# Designing a minibinder against a streptococcal DUF5082 protein

A glutamate stands out among the alanines and larger nonpolar side chains on one helical face of the target, a DUF5082 domain-containing protein from Streptococcus. The starting design, a three-helix minibinder of 66 residues, meets it with the beginning of its third helix. All structures and binding outcomes described here are computed, and none is measured.

Target sequence: MSASQNTINLQNEITAIDTKITALNNASSKIDGVKVKVKTTKDDMSSLHIAGQKYDEEYEDEQSGIKACKKKITSKKTSVKEVIDEQIGVLQTYRMIVSAELLASKAADKLREKYEKMKGGK

Starting binder: NPAIEKIEKLIKKLKEKFEELLDDPEATREILEMFEEILEIFEGDKDIPPNTSSIEEVIELLKAFL

Predicted complex (target, then binder):
Amino acid sequence: MSASQNTINLQNEITAIDTKITALNNASSKIDGVKVKVKTTKDDMSSLHIAGQKYDEEYEDEQSGIKACKKKITSKKTSVKEVIDEQIGVLQTYRMIVSAELLASKAADKLREKYEKMKGGK
Amino acid sequence: NPAIEKIEKLIKKLKEKFEELLDDPEATREILEMFEEILEIFEGDKDIPPNTSSIEEVIELLKAFL
């Protein structure tokens, strides 16, 4: 039994959807693996346990800014991942619809072949 | 989406029965009924975009065969 063009088209559509889902899963996983690290230049005075009031205030301001930046970056990572994961869900739903059409197309191919054999044998 | 889960189960059953299509009249009728159920779900669920031309065609062919 040879596949109809409709069956071939639906099979190709499934393959394209699977390629997109794989690419999006890879992107989502890479976002999970991104670590946010910010290094500050601590002075050597930490080994001497010496700190002035002005130095302490500058350090606390730097740490507060770093913490705020880390929160913004983490929130952005979460937002991007949510968009990607939502798109994966949409593609999975679409894939299932195309899968039903593919099974129907394959069944129609089999029936059409059987009808042609019956007509030709008569 | 409960409609999606139902279609997924129907697709799995269709795949399991597909090799018996046209060789066993009872399996062929069951396959027809599953395609009719999928079509009803597609037509009744406005969140699922309908491209149902292949399902509609196979239902007509199966009815004529049976």

The glutamate is target E101, which forms hydrogen bonds with binder S54 and the backbone of I55. Helix 3 continues over target A104, A108 and L111, helix 1 follows the target from T93 to A107, and helix 2 covers I97 to A104. Each variant is made from the working design, the best so far, and compared with it. Substitutions always refer to the binder.

## 1. N51S

N51S leaves predicted binding about the same. The loop asparagine only grazes target E101, and serine makes similarly faint contact with I97 and E101. Neither engages the target firmly, and the starting sequence remains the working design.

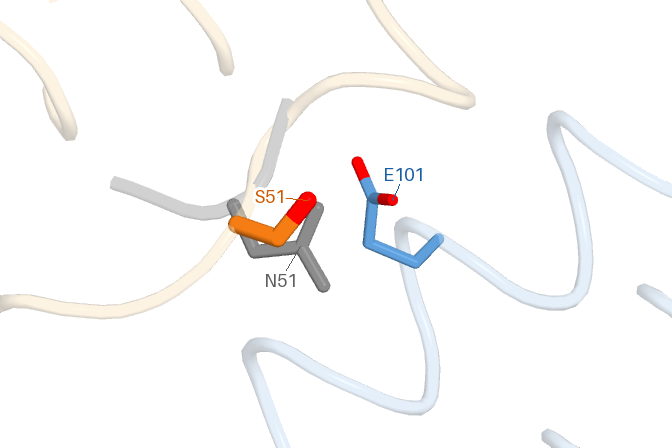
N51S near target E101, with the old side chain gray, the new one orange and the target's residues blue. Dashes in these pictures mark polar contacts in a single prediction; the text follows the consensus of the predictions, so the two can differ.

## 2. E8Y

The E8Y variant scores level with the working design and is set aside. Glutamate and tyrosine both lie against target M96 from helix 1, so an aromatic ring apparently adds little to the existing contact.

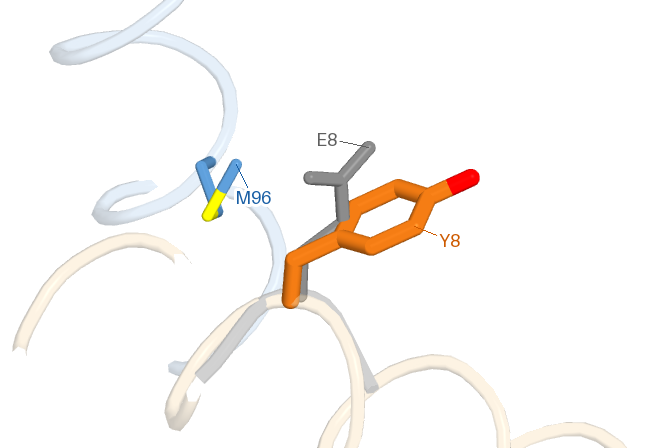
E8Y beside target M96.

## 3. F42I

F42I is predicted to improve binding. In helix 2, phenylalanine rests on target I97 and A100, whereas isoleucine keeps only I97. Elsewhere, binder P49 gains contact with target Y94, and binder S53 gains a backbone hydrogen bond to E101. The smaller side chain may let the neighboring loop and the start of helix 3 settle closer. F42I is carried forward.

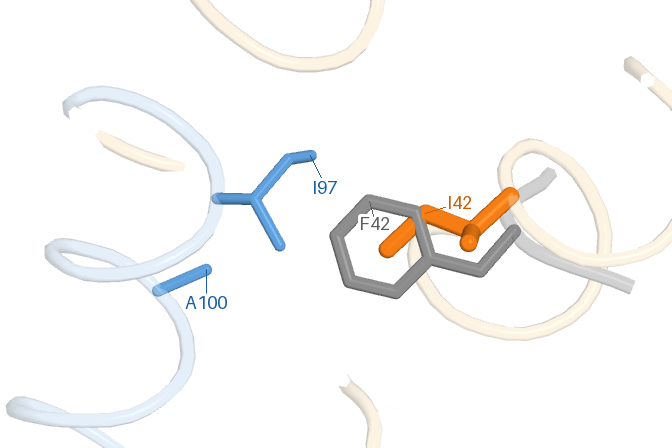
F42I with target I97 and A100.

## 4. E5R+I11M

Together, E5R+I11M make no appreciable difference to predicted binding, and neither is kept. Position 5 has no lasting target contact with either charge. Farther along helix 1, methionine retains target A100 and trades M96 for S99 and L103. Binder I4 also loses M96, while binder L22 gains a backbone hydrogen bond to target K114. The contacts seem to be redistributed without net benefit.

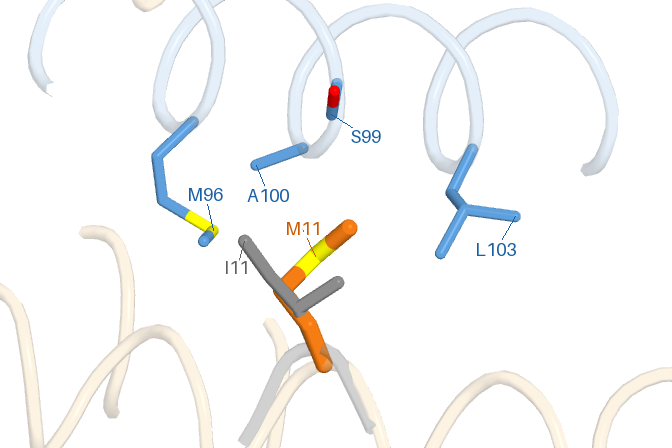
I11M among target M96, S99, A100 and L103.

## 5. N51S

Repeated with F42I present, N51S is predicted to impair binding and is discarded. Asparagine now brushes target Y94, I97 and E101, while serine brushes only the latter two; binder L22 gains its backbone bond to K114. Such faint contacts hardly explain the decline, but the contrast with variant 1 suggests that a substitution's effect depends on its surroundings.

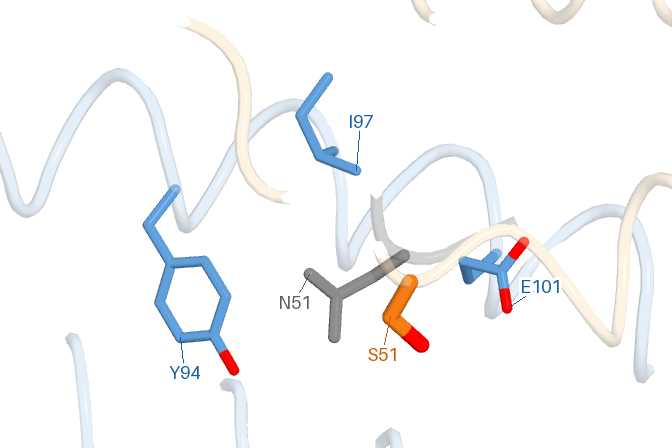
N51S near target Y94, I97 and E101.

## 6. K15R+I38F

The K15R+I38F variant scores below the working design and is dropped. Arginine preserves lysine's contact with target L103, and phenylalanine in helix 2 presses on A100, which isoleucine scarcely reaches. Although the L22 backbone bond appears again, binder I7 loses target M96 and binder I11 loses A100. The added bulk may displace helix 1, but neither substitution is tested alone.

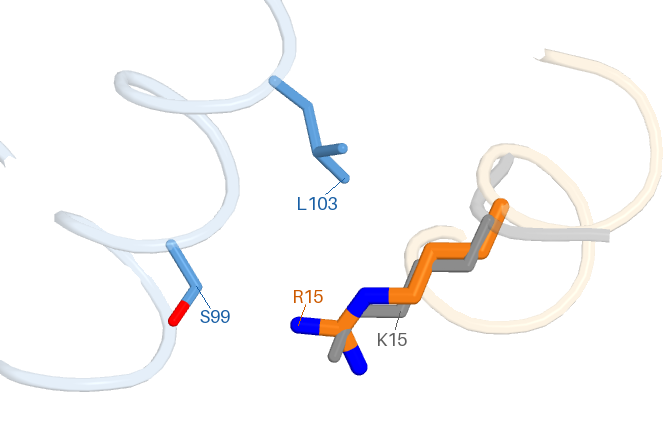
K15R with target S99 and L103.

## 7. L61F

With L61F, the design is expected to be a much weaker binder. Both side chains reach target A108 and L111 from helix 3. The L22 backbone bond is gained, but binder F65 loses target K114, P49 loses Y94, and S53 loses its bond to E101. A rigid ring may fit poorly over the alanine and shift the whole helix. Leucine stays.

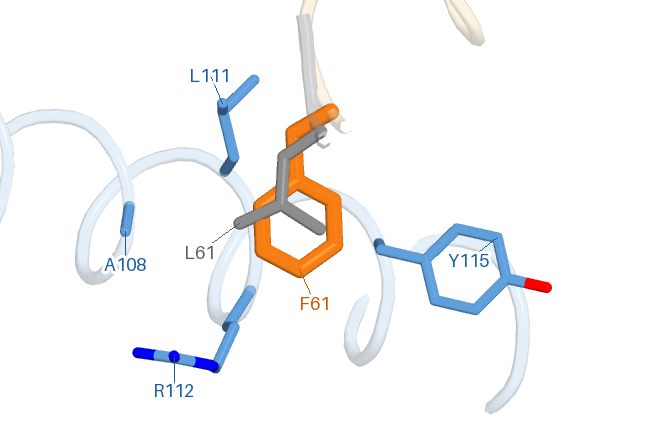
L61F among target A108, L111, R112 and Y115.

## 8. S54Y+V58M

S54Y+V58M is predicted to diminish binding sharply and is rejected. In the working design, S54 forms hydrogen bonds with target N6 and E101, and V58 sits over A104, A107 and A108. The variant cannot be placed reliably on the target, so its contacts are unknown. Larger side chains plausibly crowd this close approach of helix 3, though either could be responsible.

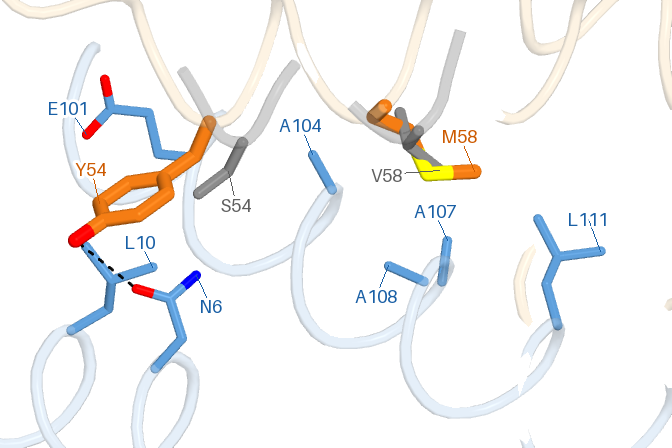
S54Y+V58M with target N6, L10, E101, A104, A107, A108 and L111.

## 9. P50G

Predicted binding is essentially unchanged by P50G, so proline remains. It has no persistent target contact, and the more flexible glycine only skims Y94 and I97. Binder S53 loses its backbone bond to target E101, which suggests that this particular bond is dispensable.

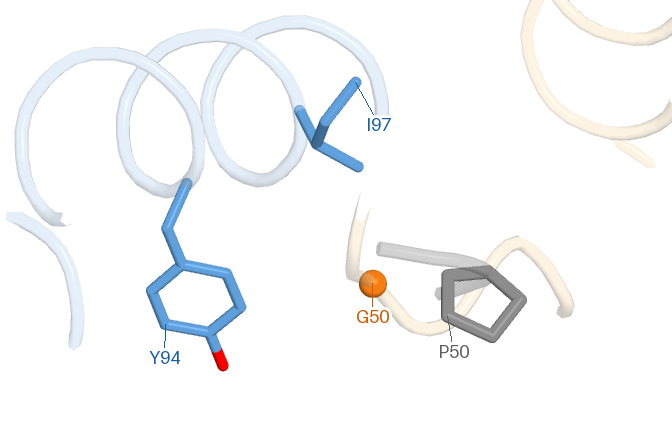
P50G near target Y94 and I97.

## 10. P49W+S54L

The P49W+S54L variant scores far below the working design and is not retained. Tryptophan moves the loop contact from target Y94 to M96 and I97. Leucine touches E101, A104 and S105 but lacks serine's hydrogen bonds to N6 and E101, and binder S53 and I55 lose their backbone bonds to E101 too. Covering a carboxylate while removing its partners is probably costly, although the tryptophan may also contribute.

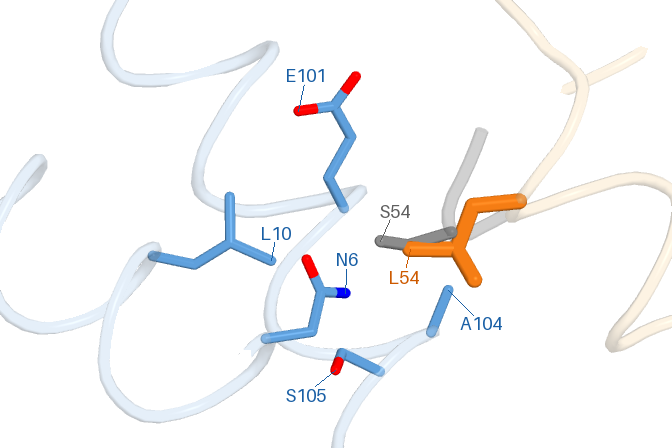
S54L with target N6, L10, E101, A104 and S105.

## 11. F18Q+S54G

F18Q+S54G is predicted to impair binding severely, and both are discarded. The helix 1 phenylalanine spans target L103, K106, A107 and K110, whereas glutamine offers just a hydrogen bond to the L103 backbone. Glycine keeps the backbone bond to E101 but has no hydroxyl for N6 and E101. Nonpolar coverage and polar pairing are lost together, so their costs cannot be separated.

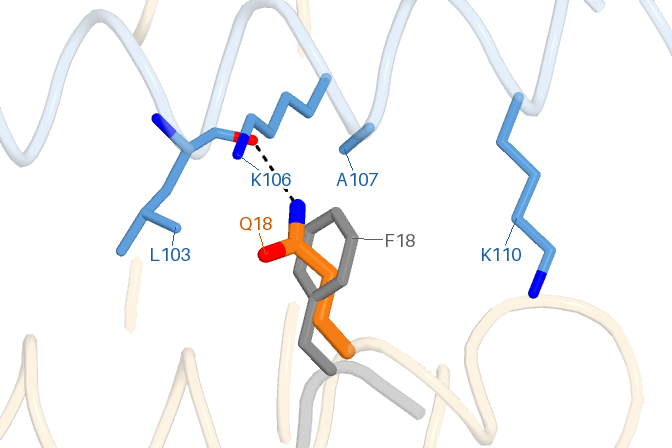
F18Q beside target L103, K106, A107 and K110.

## 12. L22G+I48L

The loop substitutions L22G+I48L are predicted to boost binding. Both reduce direct contact: L22 lies against target K110, L111 and K114, while glycine merely grazes K114, and position 48 exchanges I97 for a light touch on T93. However, binder F18 and E19 gain backbone hydrogen bonds to target K110, and binder I11 reaches S99. The altered loops may let the lysine approach the end of helix 1, where carbonyls are typically exposed. Neither substitution can be credited alone, and both join F42I in the working design.

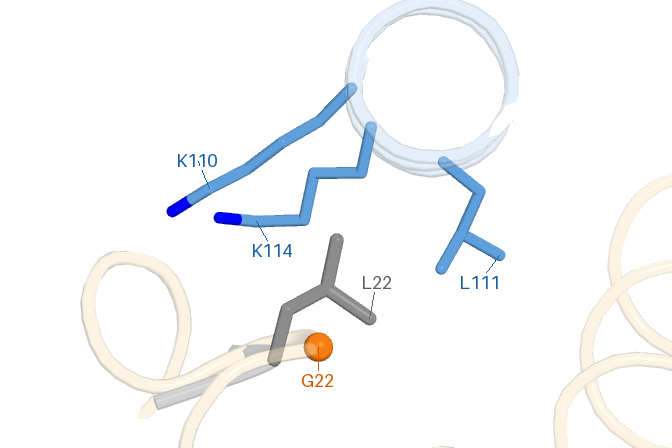
L22G with target K110, L111 and K114.

## 13. I11M+E56K

I11M+E56K scores on a par with the new working design and is not adopted. Methionine exchanges target M96 for L103 while keeping S99 and A100. Position 56 in helix 3 makes no sustained target contact before or after, which may explain why its charge reversal is tolerated.

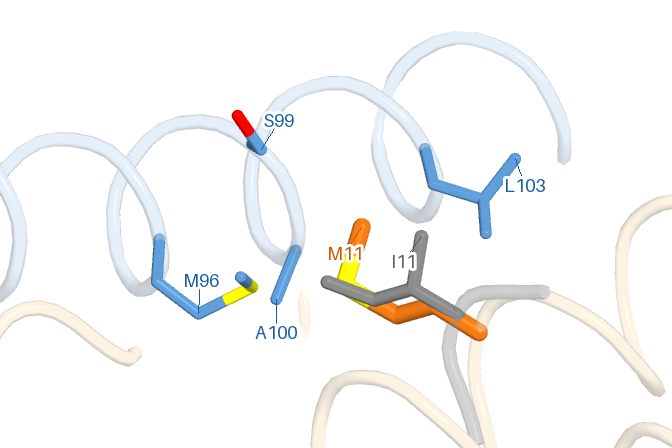
I11M beside target M96, S99, A100 and L103.

## 14. I4L+P49V

I4L+P49V is expected to give a weaker binder, and the pair is dropped. Leucine in helix 1 keeps target T93 but loses M96, and valine gives up the loop proline's contacts with Y94 and I97. Binder S53 also loses its bond to E101, and L61 its contact with target R112. Proline's rigidity may help to position the loop, although this variant does not isolate it.

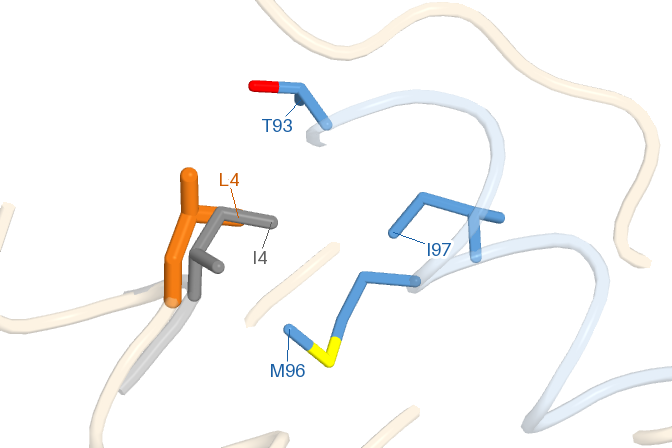
I4L with target T93, M96 and I97.

## 15. L14I

L14I has little effect on predicted binding and is not kept. Either isomer meets target L103 from helix 1, and the accompanying loss of contact between binder I11 and target M96 appears to cost little.

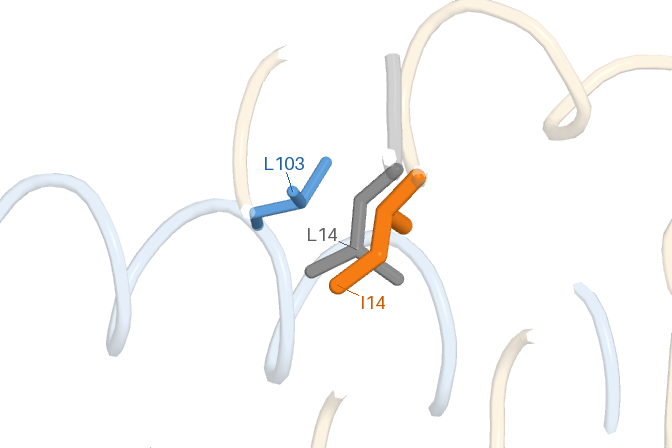
L14I against target L103.

## 16. I4L+I11M

With I4L+I11M, the design is expected to bind about as well as before, so both isoleucines stay. Leucine here keeps target T93 and M96, and methionine again swaps M96 for L103. Tolerance of I4L in this pairing points toward P49V as the likelier liability in variant 14.

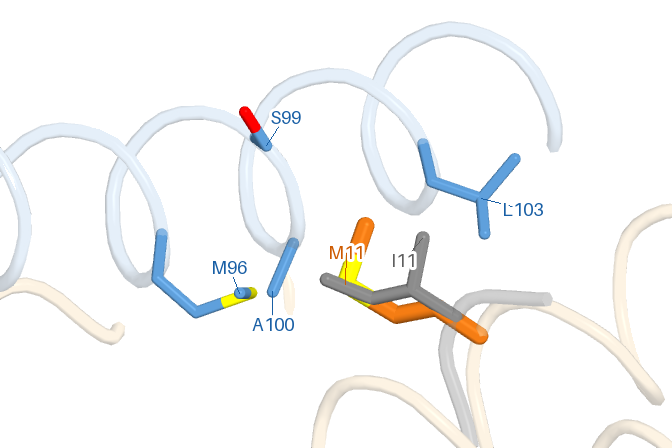
I11M with target M96, S99, A100 and L103.

## 17. N1S+K15I

N1S+K15I scores about the same as the working design, which stands. The terminal residue has no stable target contact in either form. Isoleucine meets target L103 as lysine does, suggesting that a hydrocarbon segment suffices there, while binder L61 loses target R112 without evident penalty.

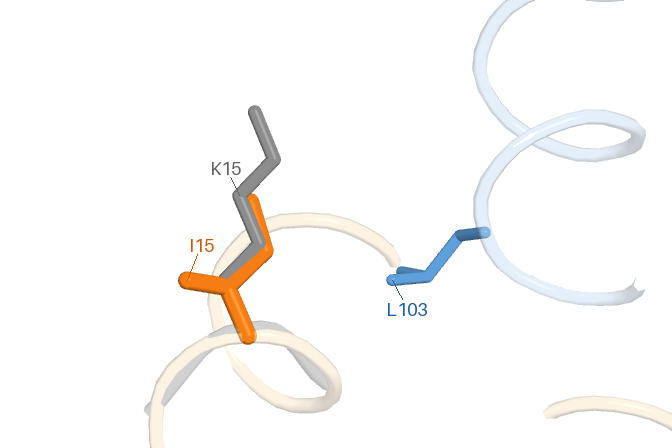
K15I against target L103.

## 18. I11M

On its own, I11M is predicted neither to boost nor to diminish binding. The side chain keeps target S99 and A100 and shifts from M96 to L103, as in the preceding pairings. This patch seems to accept either nonpolar shape, and isoleucine is retained.

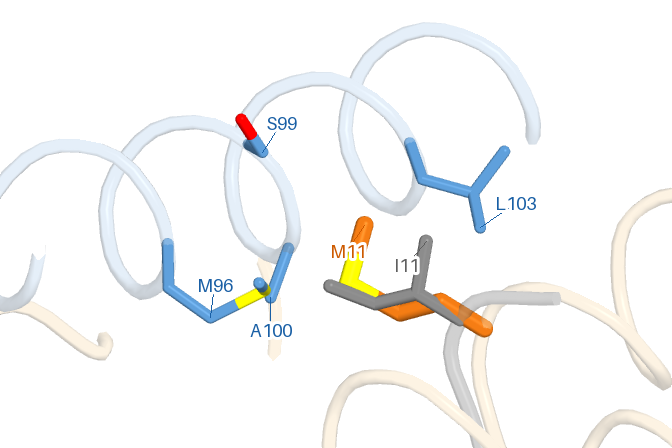
I11M amid target M96, S99, A100 and L103.

## 19. E19L

E19L is predicted to diminish binding greatly and is rejected. The helix 1 glutamate has a backbone hydrogen bond to target K110, whereas leucine makes no consistent contact and the binder adopts a different pose. A backbone bond does not itself require glutamate, so the contacts explain this only partly. The negative charge may favor the original placement near the target's lysines, or an exposed leucine may encourage another.

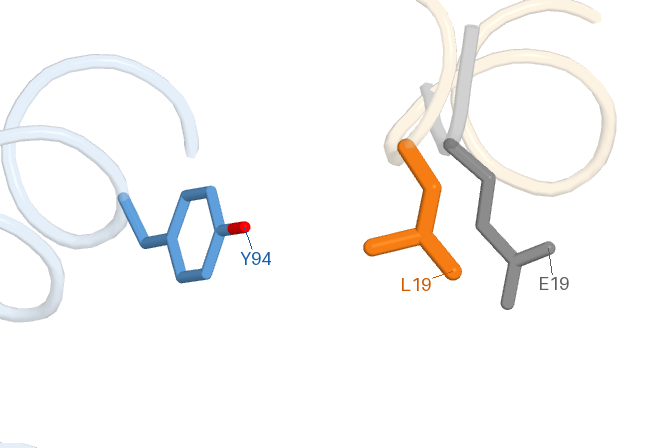
E19L with target Y94, the old binder superimposed on the new pose.

## The resulting design

The best design is variant 12, which carries L22G+F42I+I48L. It scores far above the starting design, and its interface is predicted with confidence.

Final binder: NPAIEKIEKLIKKLKEKFEELGDDPEATREILEMFEEILEIIEGDKDLPPNTSSIEEVIELLKAFL

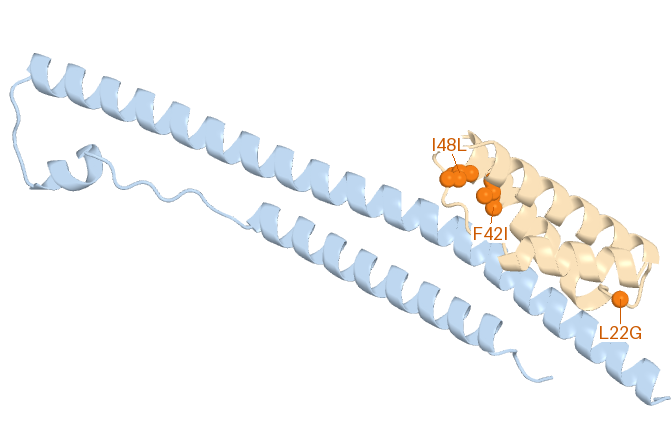
The whole final complex, with the target pale blue, the binder pale orange and the side chains that differ from the start as orange spheres.

## What the target wants from a binder

The predictions favor a small hydrogen-bonding residue at the start of helix 3. Binder S54 pairs with target N6 and E101, while the backbone from S53 to I55 also engages the glutamate. Every variant replacing this serine fares far worse, although each carries a second substitution.

Around this polar center, the models favor nonpolar side chains of moderate size: binder I55, V58 and L61 over the target's alanines, I42 on I97, and P49 on Y94 and I97. Phenylalanine is less favorable at binder position 42 and much less so at 61, yet F18 and F35 fit around target L103 and A107. Toward the target's basic end, the preferred design has backbone bonds from F18 and E19 to K110, and salt bridges from binder D23 to K114 and E57 to R112. G22 and L48 are favored as a pair despite making little contact themselves.

Binder positions 8, 11, 14 and 50 tolerate the alternatives tried without predicted gain. The predictions argue against adding bulk where helix 3 lies close to the target, stripping E101 of its hydrogen-bond partners, or replacing binder E19 with leucine. They favor side chains that let the rest of the interface fit, even at the expense of their own contacts.